How does a protein grip a site made mostly of loops? On the cell wall hydrolase of Sphingomonas lacunae, this site mixes aromatic rings, charged arginines and backbone groups that can hydrogen-bond to water as readily as to a partner. Our binder, a 118-residue nanobody, faces all three.

Target sequence: MTPPSIPFPPASSETQLVIRHDSLAALVAATPHREPEDNDLRCLATGVYFESRGEPLDGQLAVANVILNRASSGRFASSACAVLTQPGQFSFVRRGVIPSPSTSAAWRAAVAVARIAREEQWHSPAPGALFFHARHVSPGWARPVVARLGNHIFYR

Starting nanobody: QVQLVETGGGLVQAGGSLRLSCATSGFDLSIWPMGWYRQAPGKERELVASIADDGGTKYADSVKGRFTISRDNAKNTISLEMNSLKPDDTAVYYCNILSMSGGPNDNWGQGTQVTVSS

Modelled complex:
Amino acid sequence: MTPPSIPFPPASSETQLVIRHDSLAALVAATPHREPEDNDLRCLATGVYFESRGEPLDGQLAVANVILNRASSGRFASSACAVLTQPGQFSFVRRGVIPSPSTSAAWRAAVAVARIAREEQWHSPAPGALFFHARHVSPGWARPVVARLGNHIFYR
Amino acid sequence: QVQLVETGGGLVQAGGSLRLSCATSGFDLSIWPMGWYRQAPGKERELVASIADDGGTKYADSVKGRFTISRDNAKNTISLEMNSLKPDDTAVYYCNILSMSGGPNDNWGQGTQVTVSS
Repeated sequence: MTPPSIPFPPASSETQLVIRHDSLAALVAATPHREPEDNDLRCLATGVYFESRGEPLDGQLAVANVILNRASSGRFASSACAVLTQPGQFSFVRRGVIPSPSTSAAWRAAVAVARIAREEQWHSPAPGALFFHARHVSPGWARPVVARLGNHIFYR
Repeated sequence: QVQLVETGGGLVQAGGSLRLSCATSGFDLSIWPMGWYRQAPGKERELVASIADDGGTKYADSVKGRFTISRDNAKNTISLEMNSLKPDDTAVYYCNILSMSGGPNDNWGQGTQVTVSS
């Protein structure tokens, strides 16, 4: 009877170093995707999922940072969950109800992105942004553009 | 519940003026950009003026210099002063929040009819 082989630790130490230093994609891959531990993280990840699933990771991180920037600004509600439920702001929230995302690769990415944003593990791709919209929408905001990421434009 | 109530429309001759009013409730007006939209028969709704929470404004080229948007946060009111009206301004006018996730949200009021005769 042979004991099960434990693989030599791969250059995963090297991969983990790459993840933490070299790209957002590597950092997301190294960040836990398990279900959020607390409700605030869950709400943040839910906002990223519904507003930016299918967007590039820097666009998803920018959405997470908009939610966090609002929550900390003193001008909006004071938590991710409360920011999401402010009337008229997030179309996926109906009558104050935040839906539960399906388990999926997109959901797991959103969770990892939310963790990265909350722990400030990557620079903001849209520093100080408080607003965003899809490129095909013309909201007419008289606000400074901060970034254009994927299909979204971010504003201070 | 977000509520938006538009008033002030009517029939006016070309070159005339109207002032539209939008009473808002169910959200904190002071933190959100707002817009006036119009929809002529058979056309899509279009944004004609917007005002940011800090007072910055933008106008569609077709109304620039003739229309003025304003806000009064204490009264929960957005206004549109329309001068030098043209028959092409004939439409139902609506106000709405300029929502974060891709345009106006789905809480439209009844609108107010503006009819400009030649």

Every structure and outcome here is computed, and none has been checked by experiment. Residues are numbered sequentially along each chain, not by an antibody scheme.

At the start, the nanobody's first binding loop, CDR1, rests against target F76, P87 and F131. CDR2 reaches target G140 and forms salt bridges with R75 and R143, while CDR3 lies by target G88, F90 and F132. Each design modifies the best so far, called the incumbent.

Is the G26P, I31L, T57K, D106E variant predicted to be worse at binding than the starting nanobody?

Result: Yes, worse. Of the original residues, only I31 makes substantial contact, with target F76. The variant has no reliable modelled placement, so contacts cannot explain the loss. The starting nanobody stays.

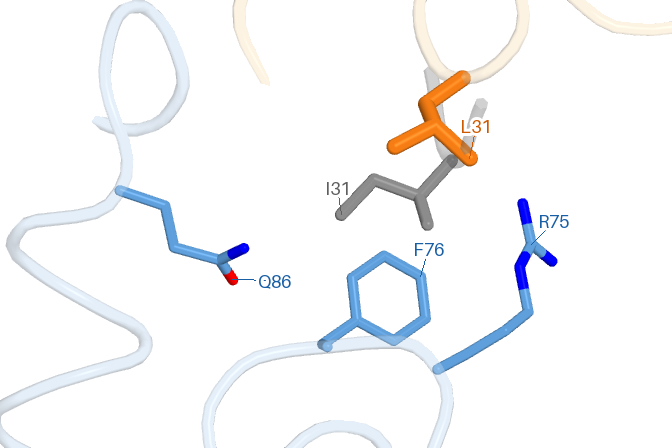
I31L near target R75, F76 and Q86, with the old side chain gray, the new one orange and target residues blue. These views use one predicted model apiece and draw its polar contacts as dashes; only those that persist from model to model count as bonds in the text.

Are W32F, A52I, M100A and D106N together expected to compromise recognition of the target?

Result: No, predicted recognition improves, and all four carry forward. Binder F32 keeps tryptophan's contacts with target F76, Q86 and Q89 but loses R70, and binder I52 settles against target R143. A100 in the binder also gives up R70, while its backbone gains hydrogen bonds to target Q89 and F132. Position 106 remains marginal. A smaller residue at 100 may let the backbones meet, though no substitution can take sole credit.

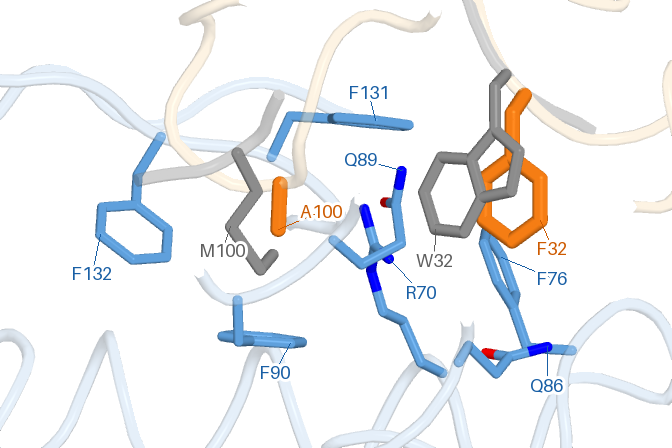
M100A and W32F among target R70, F76, Q89, F90 and F132.

Does the I52L variant retain less predicted affinity than the incumbent?

Result: Yes, it retains less, so isoleucine stays. Leucine keeps the contact with target R143 and adds W141, which leaves the decline unexplained. Touching more residues does not guarantee a better fit.

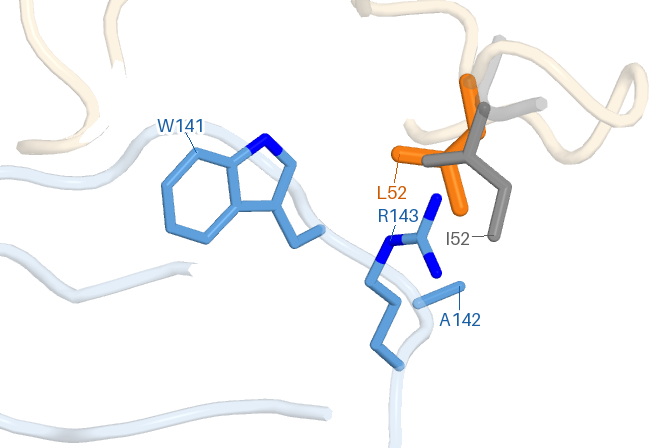
I52L beside target W141, A142 and R143.

Is the S30G, K58W, G102W, N105Q variant predicted to bind more strongly?

Result: No, it appears to bind far more weakly and cannot be placed with confidence. In the incumbent, K58 lies against target G140 and W141, and binder G102 grazes target F132, P139 and W141. Two new tryptophans may crowd these loops, but the other substitutions could also matter.

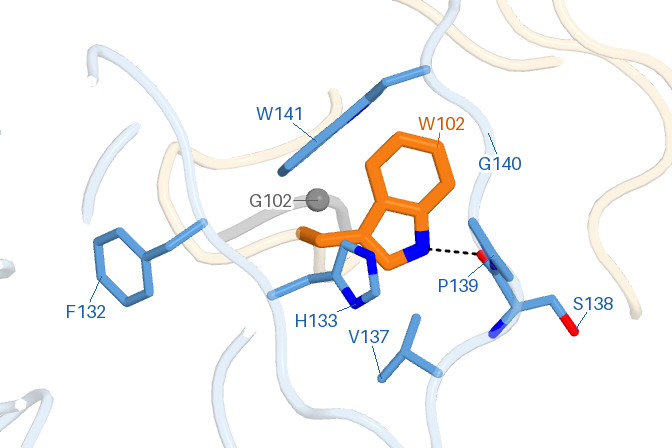
G102W near target F132, H133, P139 and W141.

Is K58N modelled as worse at binding than the incumbent?

Result: No, it is far better in the model and becomes the incumbent. Asparagine keeps the contact with target G140 and releases W141. Binder S50 shifts its hydrogen bond from the backbone of target G140 to P139, while binder I52 and I97 pick up target A142 and G88, respectively. A shorter, neutral side chain may seat more easily along this loop.

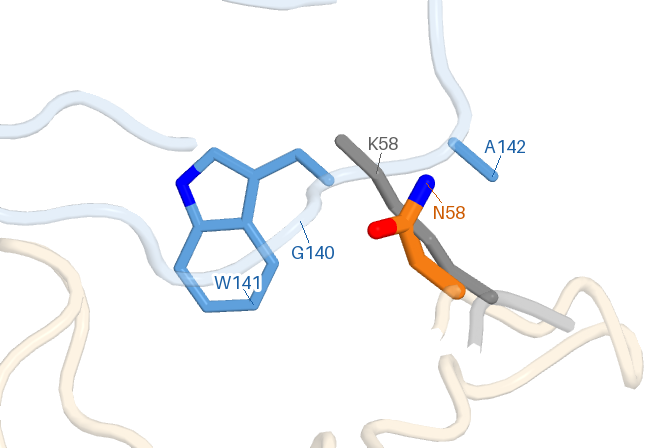
K58N alongside target G140, W141 and A142.

Do F32L, L98I, S101Y and N106L compromise predicted recognition?

Result: Yes, severely, and no dependable arrangement emerges. The substitutions alter three contacts with aromatic rings: binder F32, L98 and S101 against target F76, W141 and F132, respectively. Their separate effects cannot be read from this design.

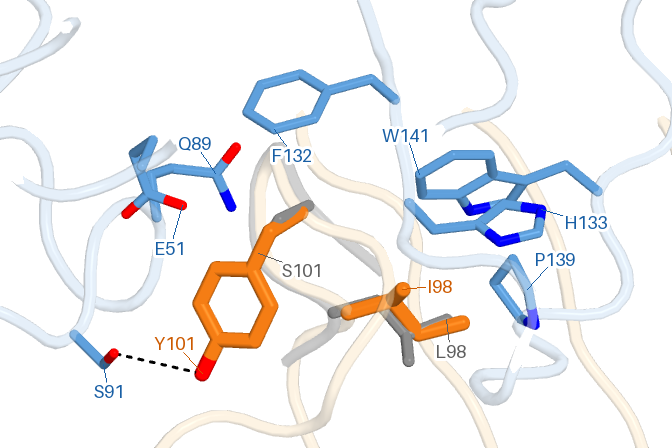
S101Y and L98I with target E51, Q89, F132 and W141.

Does L98I alone retain less computed affinity than the incumbent?

Result: Yes, it retains less. Like leucine, isoleucine touches target W141 and hydrogen-bonds through its backbone to Q89. However, binder P33 loses target W141 and binder I52 loses target A142, despite new hydrogen bonds to target G140. Branching nearer the backbone may disturb neighboring packing.

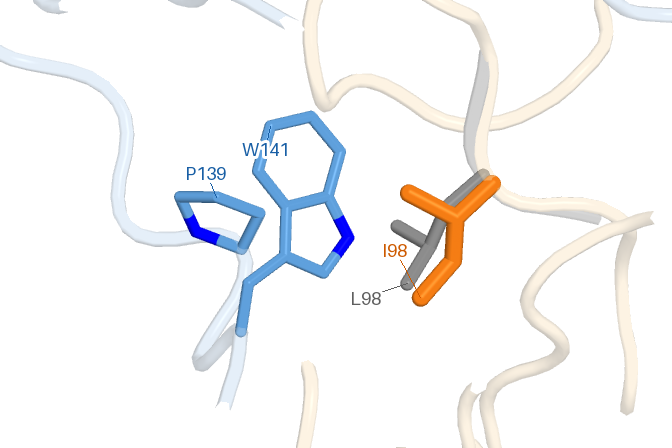
L98I next to target P139 and W141.

Is S50Y predicted to strengthen binding?

Result: No, binding appears far weaker, with no trustworthy model of the complex. Serine's hydroxyl bonds to the backbone of target P139. Tyrosine carries its hydroxyl beyond a large ring, probably too far out to do the same job.

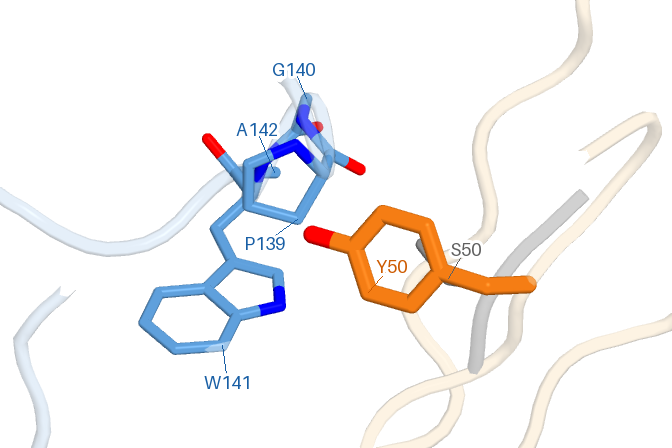
S50Y by target P139, G140, W141 and A142.

Is S101I expected to be worse at binding than the incumbent?

Result: Yes, far worse. Serine fits against target F132, whereas the isoleucine variant finds no convincing placement. This spot may lack room for a branched side chain, or may favor a polar one.

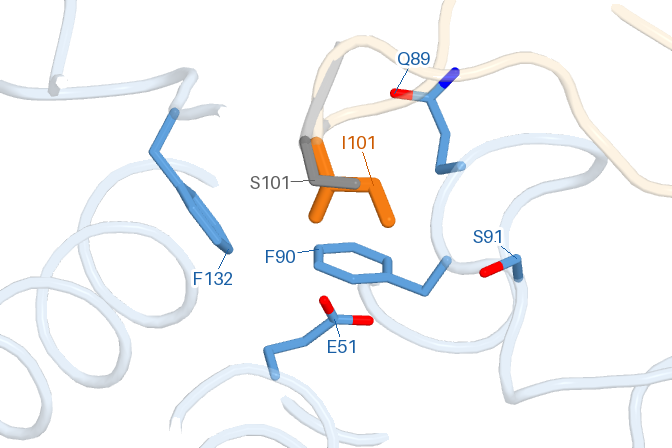
S101I amid target E51, S91 and F132.

Does A100I compromise recognition in the model?

Result: Yes, modelled recognition suffers. Isoleucine keeps alanine's hydrogen bonds and adds packing against target V66, R70 and F132, but binder G102 loses its backbone bond to F132. The added bulk plausibly nudges CDR3 out of alignment.

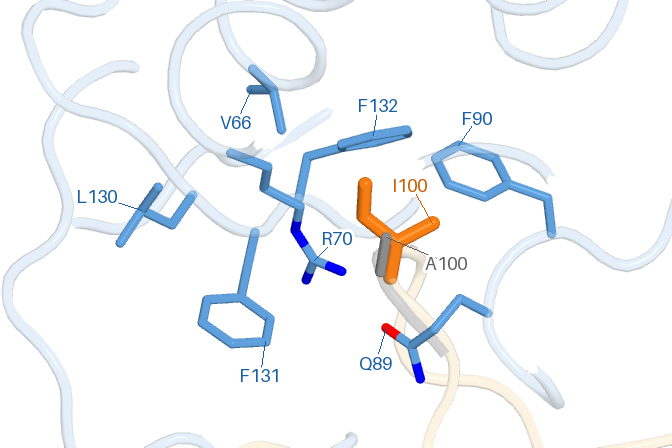
A100I surrounded by target V66, R70, F90 and F132.

Does S99G retain less predicted affinity than the incumbent?

Result: No, it retains about the same, and the incumbent stays. Serine rests on target Q89, which glycine only brushes, and binder S50 gains a hydrogen bond to target G140. Either the side chain contributes little or the changes offset each other.

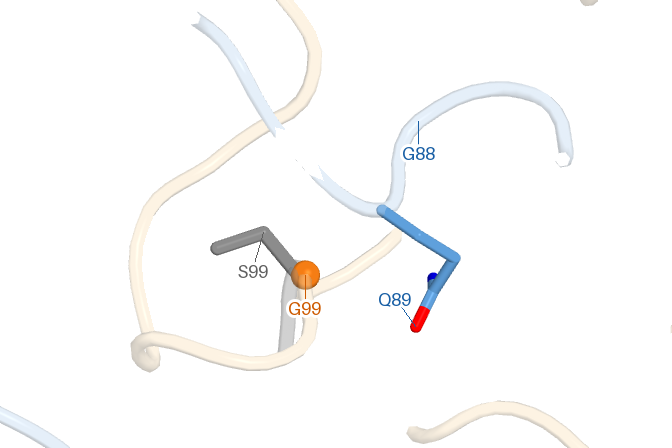
S99G beside target G88 and Q89.

Is the I31R, G56R, S101M, N106D variant predicted to bind more strongly?

Result: No, it appears far weaker, and its position on the target is uncertain. Only S101 had a substantial contact, with target F132. Enlarging it echoes S101I, although adding arginines near target R75 and R143 could also cause repulsion.

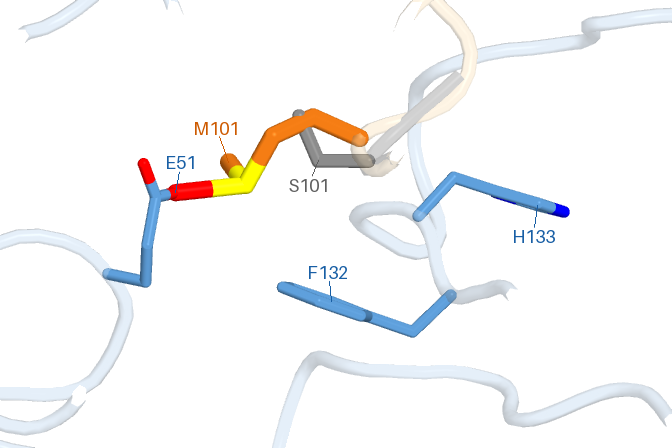
S101M near target E51, F132 and H133.

Is the P33I, D53N, S99G, N105S variant computed to be worse at binding?

Result: Yes, far worse. Binder position 53 trades a salt bridge with target R75 for a hydrogen bond to R143. Positions 33 and 105 keep their partners, but binder L98 loses target W141. Since S99G alone is neutral, the lost charge and the loss of proline's rigidity are reasonable suspects.

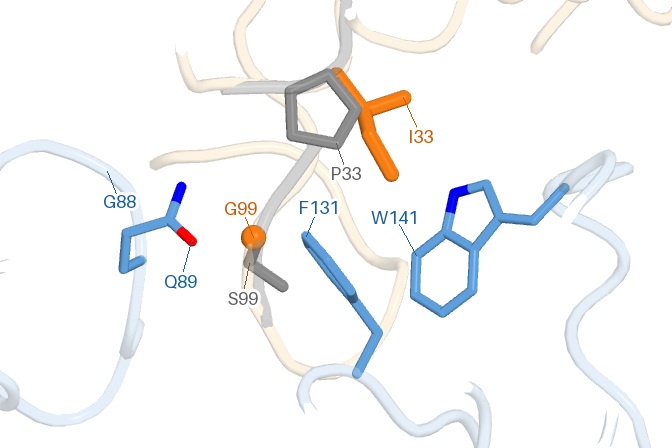
P33I and S99G with target G88, Q89, F131 and W141.

Are I52M, D53L, S99T and G102L expected to compromise recognition?

Result: Yes, predicted recognition declines. Binder L102 adds packing across target F131, F132, H133, W141 and Y155. Meanwhile the salt bridge to target R75 disappears, as do hydrogen bonds from binder S50 to target P139 and from binder A100 to target Q89's side chain. Extra hydrophobic contact seems not to repay these polar losses.

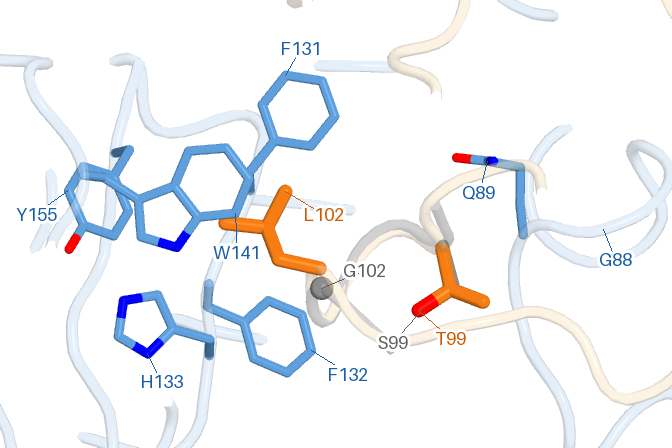
G102L and S99T among target Q89, F132, H133, W141 and Y155.

Does N105G retain less modelled affinity than the incumbent?

Result: No, it is predicted to hold more and takes over as incumbent. Glycine only skims target G88, where asparagine had packed. Elsewhere, binder I31 gains a backbone hydrogen bond to target R75, binder D53 presses against that arginine, and binder N106 meets target S91. Removing the side chain may let the nanobody settle more closely.

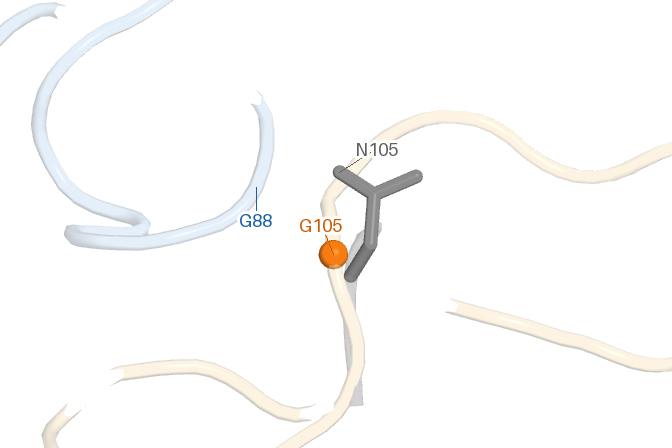
N105G next to target G88.

Is A100M predicted to bind the target more strongly?

Result: No, it appears to bind far more weakly. Restoring methionine adds packing with target V66, R70 and F132 but costs the hydrogen bond to Q89's side chain, and binder D53 no longer packs against target R75. Together with A100I, this suggests that position 100 works best small.

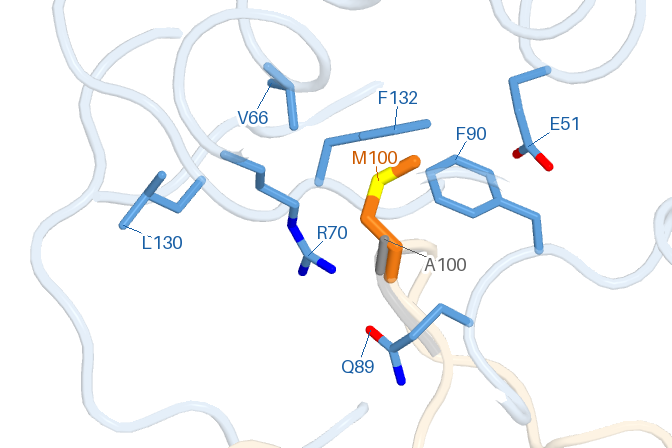
A100M amid target V66, R70, Q89, F90 and F132.

Is the I52V, L98R, S99P, S101A variant expected to be worse at binding?

Result: Yes, far worse, with no reliable placement. In the incumbent, I52 touches target W141, A142 and R143, while the three CDR3 residues engage target Q89 and F132. Proline could distort that stretch, and arginine brings charge to a hydrophobic position, but neither is tested alone.

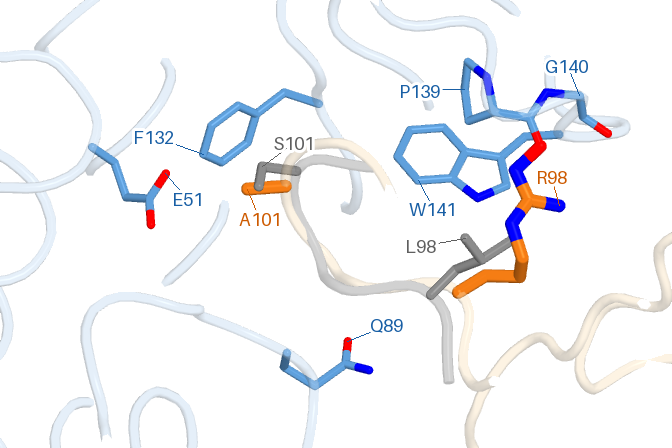
L98R and S101A near target E51, Q89, F132 and W141.

Do I52A, L98F, A100M and N106D compromise predicted recognition?

Result: Yes, severely. Binder A52 loses isoleucine's contacts, and binder D106 loses asparagine's hydrogen bonds to the backbone of target S91 and V93. Binder F98 gains target P139 and W141, but M100 lacks alanine's backbone bond to target F132. A100M is costly even alone, so phenylalanine's own effect remains unknown.

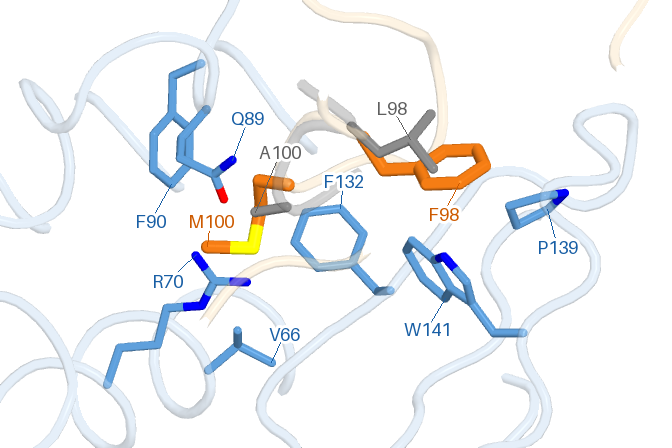
A100M and L98F with target R70, F90, F132, P139 and W141.

The best design overall carries W32F, A52I, K58N, M100A, N105G and D106N. Its interface is confidently modelled, and its predicted binding is far better than the starting nanobody's.

Final sequence: QVQLVETGGGLVQAGGSLRLSCATSGFDLSIFPMGWYRQAPGKERELVASIIDDGGTNYADSVKGRFTISRDNAKNTISLEMNSLKPDDTAVYYCNILSASGGPGNNWGQGTQVTVSS

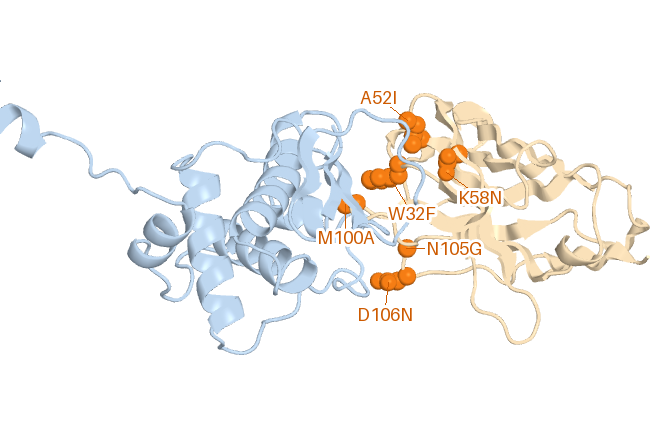
The final complex, with the target pale blue, the binder pale orange and side chains that differ from the start as orange spheres.

The predictions favor a binder whose CDR3 backbone hydrogen-bonds to target Q89 and F132. Single substitutions support leucine at binder position 98, small alanine at 100, serine at 101 and glycine at 105, while 99 accepts serine or glycine. Along the target loop from P139 to R143, they favor compact polar residues at binder positions 50 and 58, and isoleucine over leucine at 52.

Other preferences rest on contacts and combined substitutions: binder F32 and P33 against the target's aromatic rings, acidic D53 facing target R75 and R143, and binder N106 bonding to the target backbone. The predictions argue against bulk at binder positions 50, 100 and 101, and against buying hydrophobic contact at the expense of hydrogen bonds and salt bridges.